# A nanobody against an AA9 lytic polysaccharide monooxygenase

How does a small protein hold on to a surface made mostly of loops, where exposed aromatic rings sit among amides and backbone groups that water already satisfies? It has to cover the rings while giving each polar group it buries a partner. That is the problem posed by this site on an AA9 family lytic polysaccharide monooxygenase from leotiomyceta.

Our binder is a nanobody, and each variant is compared with the incumbent, the best design so far. Nothing here is measured: the structures are modelled, and every effect on binding is a computational judgement of the predicted interface.

The target sequence: MKTFAAATLLLATLAEVAQGHYIFQYLTANGAKGAKYQNVRTNSNYNSPVTSLSSNDLRCNVGASSGGGNTTTVSVAAGSSVSFTADTAVYHQGPVSFYMTKVSDAVAADGSTDWFKIKEIGPSFSGGQAKWDMSLTYSVQLPSCISAGDYLLRIEQLGIHNPGSPPQFYVACAQVKVTGGGSGSPKPTVKIPGHVKSSDPGYTANIYNNFNSYIVPGPKVATC

The starting nanobody: QVQLVETGGGLVQAGGSLRLSCAASGNISGILEMGWFRQAPGKQRELVAAIYSDGSTEYADSVKGRFTISRDNTKGSVYLQMNSLKPEDTAVYYCAAAVLVTETRAEDYWGRGTQVTVSS

Backbone model:
């Protein structure tokens, strides 16, 4: 066997792999930053985005339809704040959204239940220029009205920096058990996939041309 | 803070080649991504090519196989080799970078652009 065939394959694979993005790996809850993937599900695509609008991988990332053996559920109070931290600051322009879904078991849940959005972060506009929140860590306050029990908590950062290519979904799910709370039923709810459509103006936006307003794709932030 | 300066634009005949260079100055150690964008008259700005800190690349479909992005990490420079140029490649080409401005935040920086004109 000739060594050139192996070298050629290595060169081709390096040239075709789109890596060097980012990935959410940490949850800070109750004032403590967890270990890498302690409360955030692992995935099999490393820092590569999900780009299909119809894939179940939009729920919790590739290969994360359950918590696996080492990802645990952290107890958090309704109304408290938690944070997701990535491996590096987000550096592709685009919105950030947070979702929750109530489940029977946070470790086993596949994300097929109804989701509600609890926060969205779009760009700010000043002096005719858009500024995106491109941070290492993103925080969200859990609604005080939600019922106690197991939830998946999902962060989504949608990279829309490359017009003409599919937008890039950077997603991760944390496993949480909500304590306290109320009897609220947050609305609206959606299924994932299906929460973002190819026709949504915020999904199809070209951020480099006459960009002076933005509608974050997905449902409205839920209320009780 | 980072400043980006593009060079290498000009007039070229269809089928020809050009090489664009972008020099970064300032705090170049924080650069996460560099890329080339273009805007033709009456058209929307579009990505041409991007290169990430790990050396991986992305290309617009319209330039795949003809254009090659590369960079020199030590100088904070990025290059675009443009071969088999077509009249539809005529545009102002912009260098852009995503840069860590603190340990926890990134920001975008842009050059002023360089004109590429491909004549038939």

Numbering runs sequentially along each chain, without an antibody numbering scheme, and every swap is in the binder. At the start, all three binding loops, CDR1, CDR2 and CDR3, touch the target's Tyr91, while the nanobody's framework lies against the target's Tyr208.

## CDR3 and the Leu136 loop

We begin in CDR3, with leucine 100 to aspartate and threonine 104 to alanine. The pair is expected to hurt binding badly, and the model finds no reliable placement for the nanobody. In the incumbent, Leu100 grazes the target's Thr88 and Ala89, while Thr104 rests against the target's Leu136 and forms a backbone-to-backbone hydrogen bond with it. A charge replacing leucine could be costly, as could the lost threonine packing, but this variant cannot separate them.

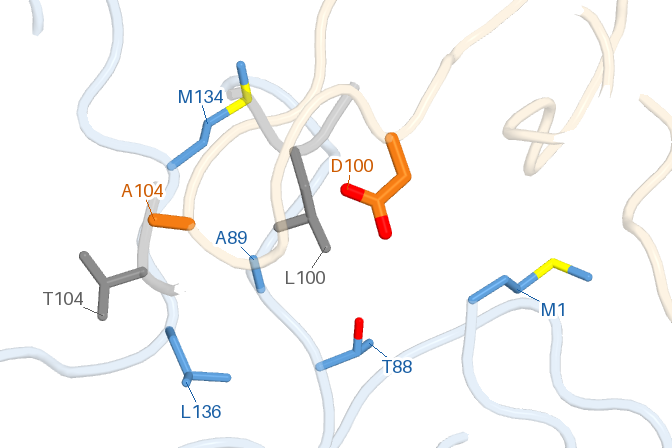
Leucine 100 to aspartate and threonine 104 to alanine near the target's Thr88, Ala89 and Leu136, with old side chains gray, new ones orange and target residues blue. These views use one predicted model apiece and draw its polar contacts as dashes; the text goes by what most predictions agree on, which may be fewer bonds.

Next come leucine 32 to tryptophan, in CDR1, and threonine 104 to tryptophan. The result is a large predicted loss, again without a dependable pose. Leu32 normally lies against the target's Tyr91, and Thr104 against its Leu136. Tryptophan offers more nonpolar surface but demands more room, so crowding at either site is plausible.

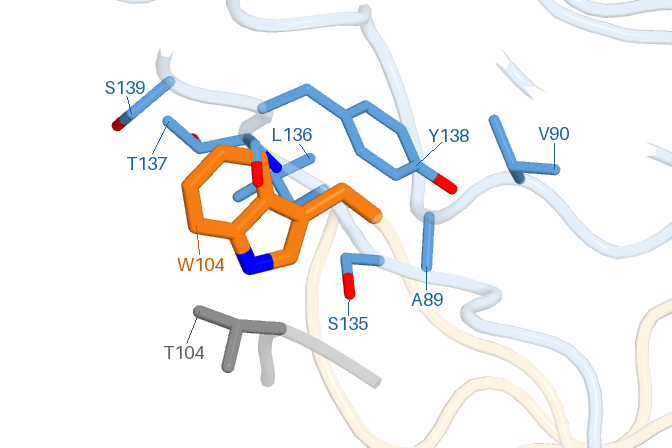
Threonine 104 to tryptophan near the target's Ser135, Leu136 and Thr137, with the variant laid onto the earlier design's pose.

Now we take threonine 104 to alanine alone. Predicted binding is essentially unchanged, and the incumbent stays. Alanine gives up the packing on the target's Leu136 but keeps the backbone hydrogen bond, so the main chain seems to be what matters here. This also makes Asp100 the likelier source of trouble in our first variant.

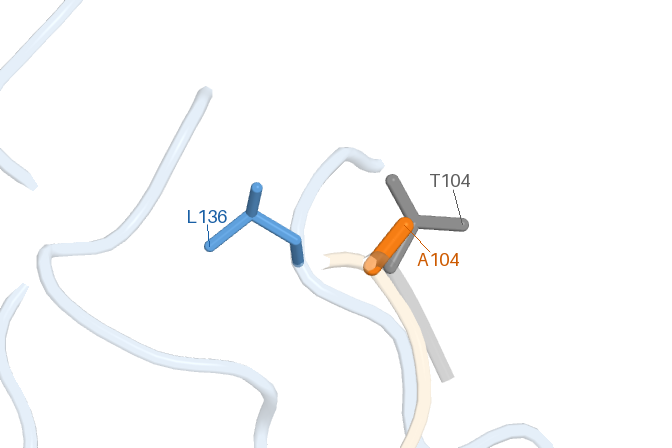
Threonine 104 to alanine beside the target's Leu136.

We then combine serine 56 to threonine, in CDR2, with arginine 105 to leucine, in CDR3. This is predicted to impair binding severely, and no convincing complex emerges. Ser56 sits against the target's Ala18; Arg105 forms a salt bridge with the target's Asp133, though it also lies near the like charge of Lys131. Leucine removes both attraction and repulsion, while threonine adds a branch at an existing contact. Either swap could be responsible.

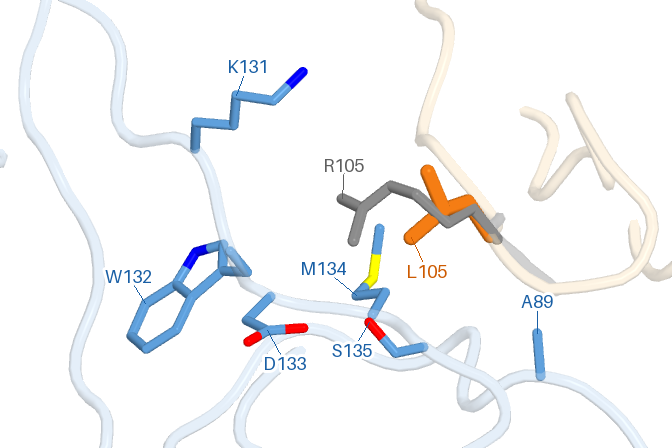
Arginine 105 to leucine near the target's Lys131, Asp133 and Ser135.

## CDR2 and the polar contacts of CDR3

Within CDR2, we try tyrosine 52 to phenylalanine with glutamate 58 to glutamine. The prediction is a draw, so neither swap is kept. Tyr52 lies against the target's His21, Tyr91 and His92, whereas phenylalanine touches Gln19 and His21. Gln58 preserves glutamate's hydrogen bond to the target's Asn162, which an amide can make without a charge. In this setting, the hydroxyl and the charge appear dispensable together.

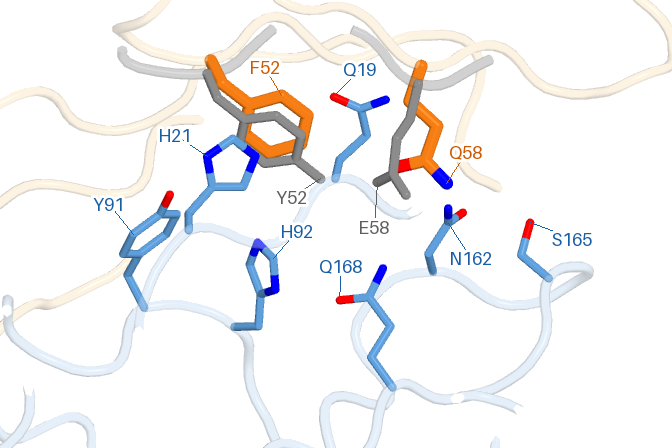
Tyrosine 52 to phenylalanine and glutamate 58 to glutamine among the target's Gln19, His21, Tyr91, His92 and Asn162.

Back in CDR3, we change arginine 105 to lysine. It is expected neither to help nor to hurt, and arginine stays. Lysine retains the salt bridge to the target's Asp133, avoids the close approach to Lys131, and both touches and hydrogen-bonds to Ser135. The contacts look tidier, yet bring no predicted advantage. Either positive side chain seems adequate.

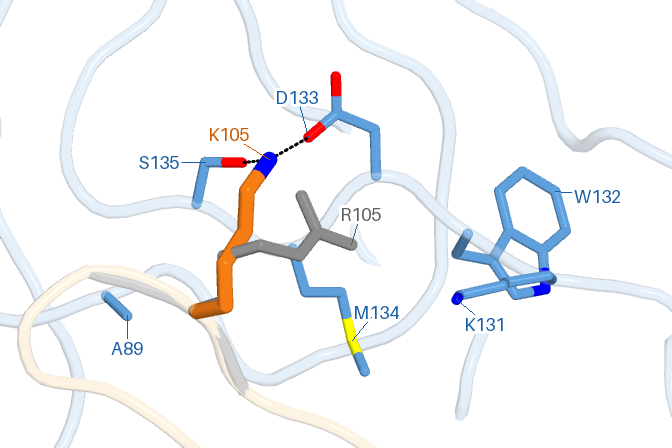
Arginine 105 to lysine near the target's Lys131, Asp133 and Ser135.

Further along the loop comes aspartate 108 to glutamate. This is predicted to improve binding, and it becomes the incumbent. Both acids hydrogen-bond to the target's Gln93, so the contacts alone do not explain the gain. Perhaps the extra methylene lets the carboxylate reach its partner with less strain.

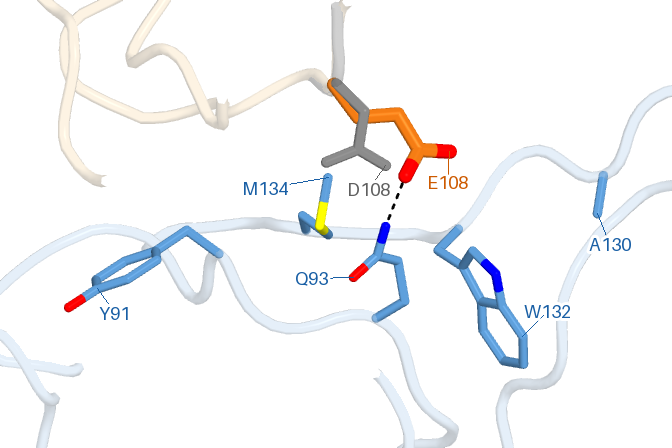
Aspartate 108 to glutamate near the target's Tyr91, Gln93 and Met134.

With Glu108 in place, we test serine 53 to valine in CDR2. Predicted binding holds level, and serine remains. Ser53 only brushes the target's Gly20, and valine makes no lasting contact at all. Extra nonpolar surface presumably earns little when it has nothing to lie against.

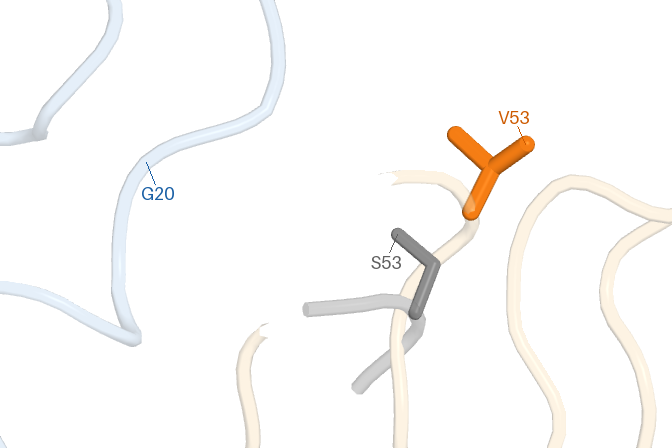
Serine 53 to valine near the target's Gly20.

## Around Tyr91

Here we pair glutamate 33 to leucine, in CDR1, with glutamate 108 to aspartate. We get a large predicted loss and no settled pose. Glu33 lies against the target's Tyr91 and hydrogen-bonds to its His92, a bond leucine cannot make. The other swap undoes our earlier gain at the target's Gln93. Since the starting design docks with Asp108, the leucine probably contributes, although it is not tested alone.

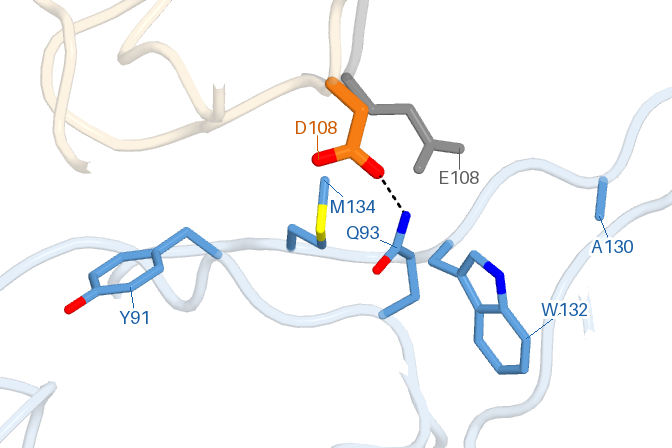
Glutamate 108 to aspartate near the target's Tyr91, Gln93 and Met134.

Now consider glutamate 33 to arginine with threonine 104 to alanine. The combination is expected to help, and both swaps enter the incumbent. Arg33 still covers the target's Tyr91, but hydrogen-bonds to Asn162 instead of His92. Ala104 keeps the backbone bond to the target's Leu136 without the packing, and the binder's Asp54 loosens its contact with the target's Ala18.

Because Ala104 alone was neutral in the earlier background, arginine is the likelier contributor. Both charges are accommodated at position 33, suggesting that it suits a long side chain with a hydrogen-bonding tip.

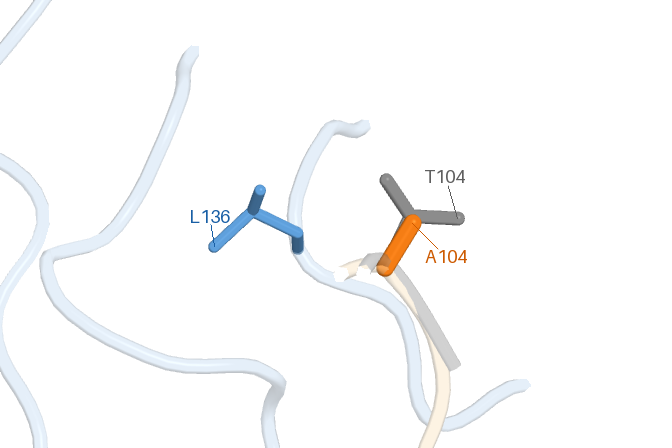
Threonine 104 to alanine beside the target's Leu136.

From there we make leucine 32 to tyrosine and, in CDR2, aspartate 54 to glycine. The pair is predicted to impair binding sharply, leaving no trustworthy placement. Leu32 rests on the target's Tyr91, while Asp54 only skims its Ala18 and Gly20. Both aromatic replacements of Leu32 now accompany large losses, which hints at limited room. Each comes with another swap, though, and glycine could loosen CDR2.

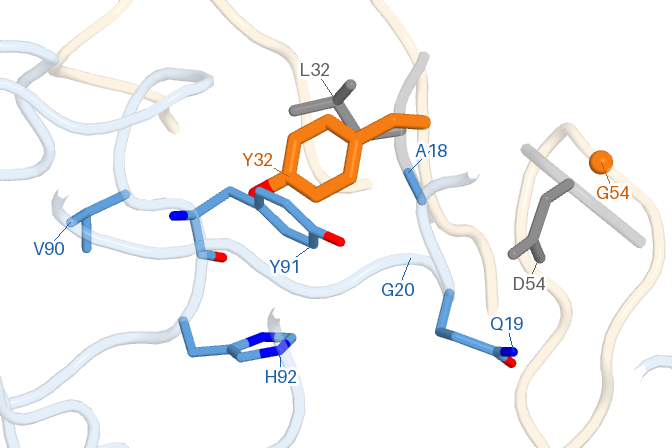
Leucine 32 to tyrosine and aspartate 54 to glycine near the target's Ala18, Gly20 and Tyr91, with the variant laid onto the earlier design's pose.

Next we try arginine 33 to serine with glutamate 58 to glutamine. This is expected to hurt considerably. Short Ser33 hardly reaches the target's Tyr91 and loses the hydrogen bond to Asn162, and Gln58 also slips to a glancing contact with Asn162. Glutamine was tolerated earlier, in different company, so suspicion falls mainly on the shortening at position 33.

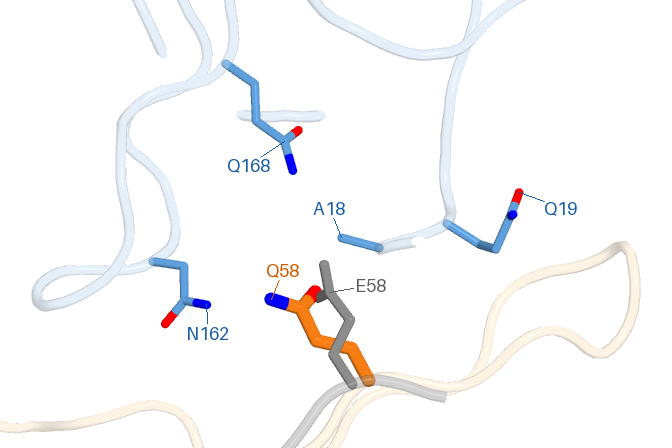
Glutamate 58 to glutamine near the target's Asn162 and Gln168.

Then come aspartate 54 to leucine and alanine 104 to tryptophan. The outcome is a predicted loss. Leu54 turns a faint contact into packing on the target's Ala18, and Trp104 adds packing on its Leu136 while preserving the backbone bond. These contacts do not account for the result. Bulk or exposed nonpolar surface may carry a cost, but we cannot assign it to either swap.

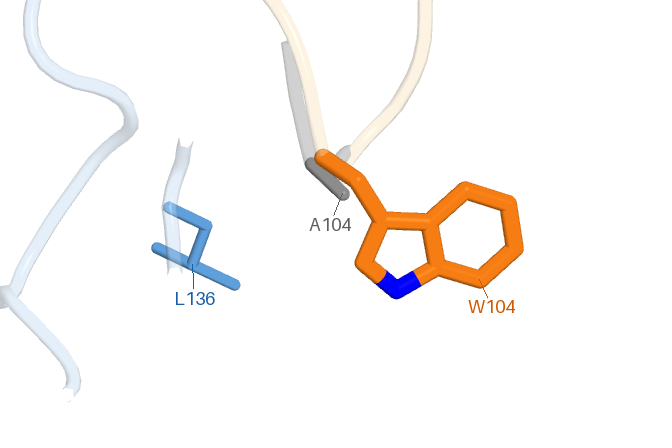
Alanine 104 to tryptophan beside the target's Leu136.

We turn to glycine 30 to alanine, in CDR1, with alanine 98 to isoleucine, in CDR3. This is a predicted gain, and both are carried forward. Position 30 has no sustained target contact before or after. Ala98 touches the target's Tyr91, and isoleucine extends that contact to Met134, plausibly filling nonpolar space. Alanine might also steady CDR1, so neither swap gets sole credit.

The gain comes despite some losses in the framework. The binder's Gln44 stops packing on the target's Asn206, Arg45 loses its backbone hydrogen bond to that residue, and Leu47 leaves the target's Asn162.

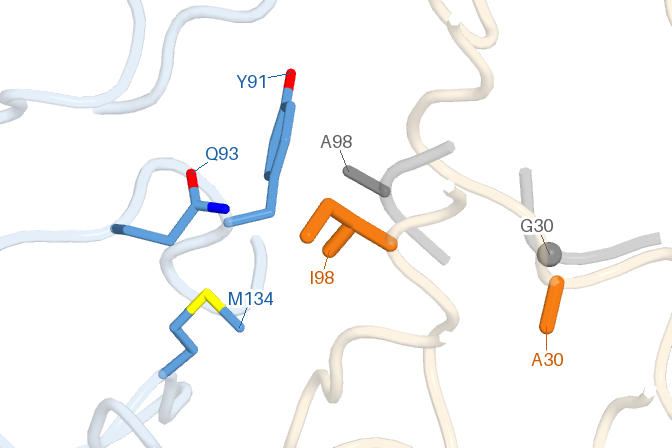
Glycine 30 to alanine and alanine 98 to isoleucine, with the target's Tyr91, Gln93 and Met134.

## The whole interface

The best design overall carries Ala30, Arg33, Ile98, Ala104 and Glu108. It is predicted to bind far better than the start, and its interface is modelled with confidence.

Its sequence: QVQLVETGGGLVQAGGSLRLSCAASGNISAILRMGWFRQAPGKQRELVAAIYSDGSTEYADSVKGRFTISRDNTKGSVYLQMNSLKPEDTAVYYCAAIVLVTEARAEEYWGRGTQVTVSS

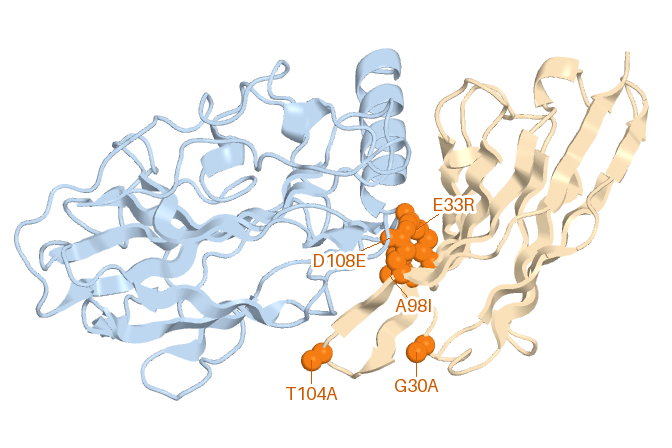
The final complex, with the target pale blue, the binder pale orange and side chains that differ from the start as orange spheres.

So what does this target want? The predictions favor covering its Tyr91 with aliphatic side chains, Leu32 and Ile98, and an aromatic at binder position 52. They favor a CDR3 whose backbone pairs with the target's Leu136 and Met134 through positions 104 and 106, where small side chains suffice. Glu108 is preferred to aspartate opposite the target's Gln93, and Glu107 supplies a salt bridge to its Lys131.

Long polar side chains are favored at binder position 33, and positive ones at 105, although neither position makes a clear contact in the final model. The framework, never varied here, covers the target's Tyr208 with Phe37, Arg45 and Trp110, and hydrogen-bonds to its Asn209 and Asn206 through Gln39 and Gln44.

The predictions argue against aspartate at binder position 100, aromatics at 32, leucine or serine at 33, and tryptophan at 104. Those warnings all come from paired swaps, so treat them as provisional, and do not assume that an added contact means better predicted binding.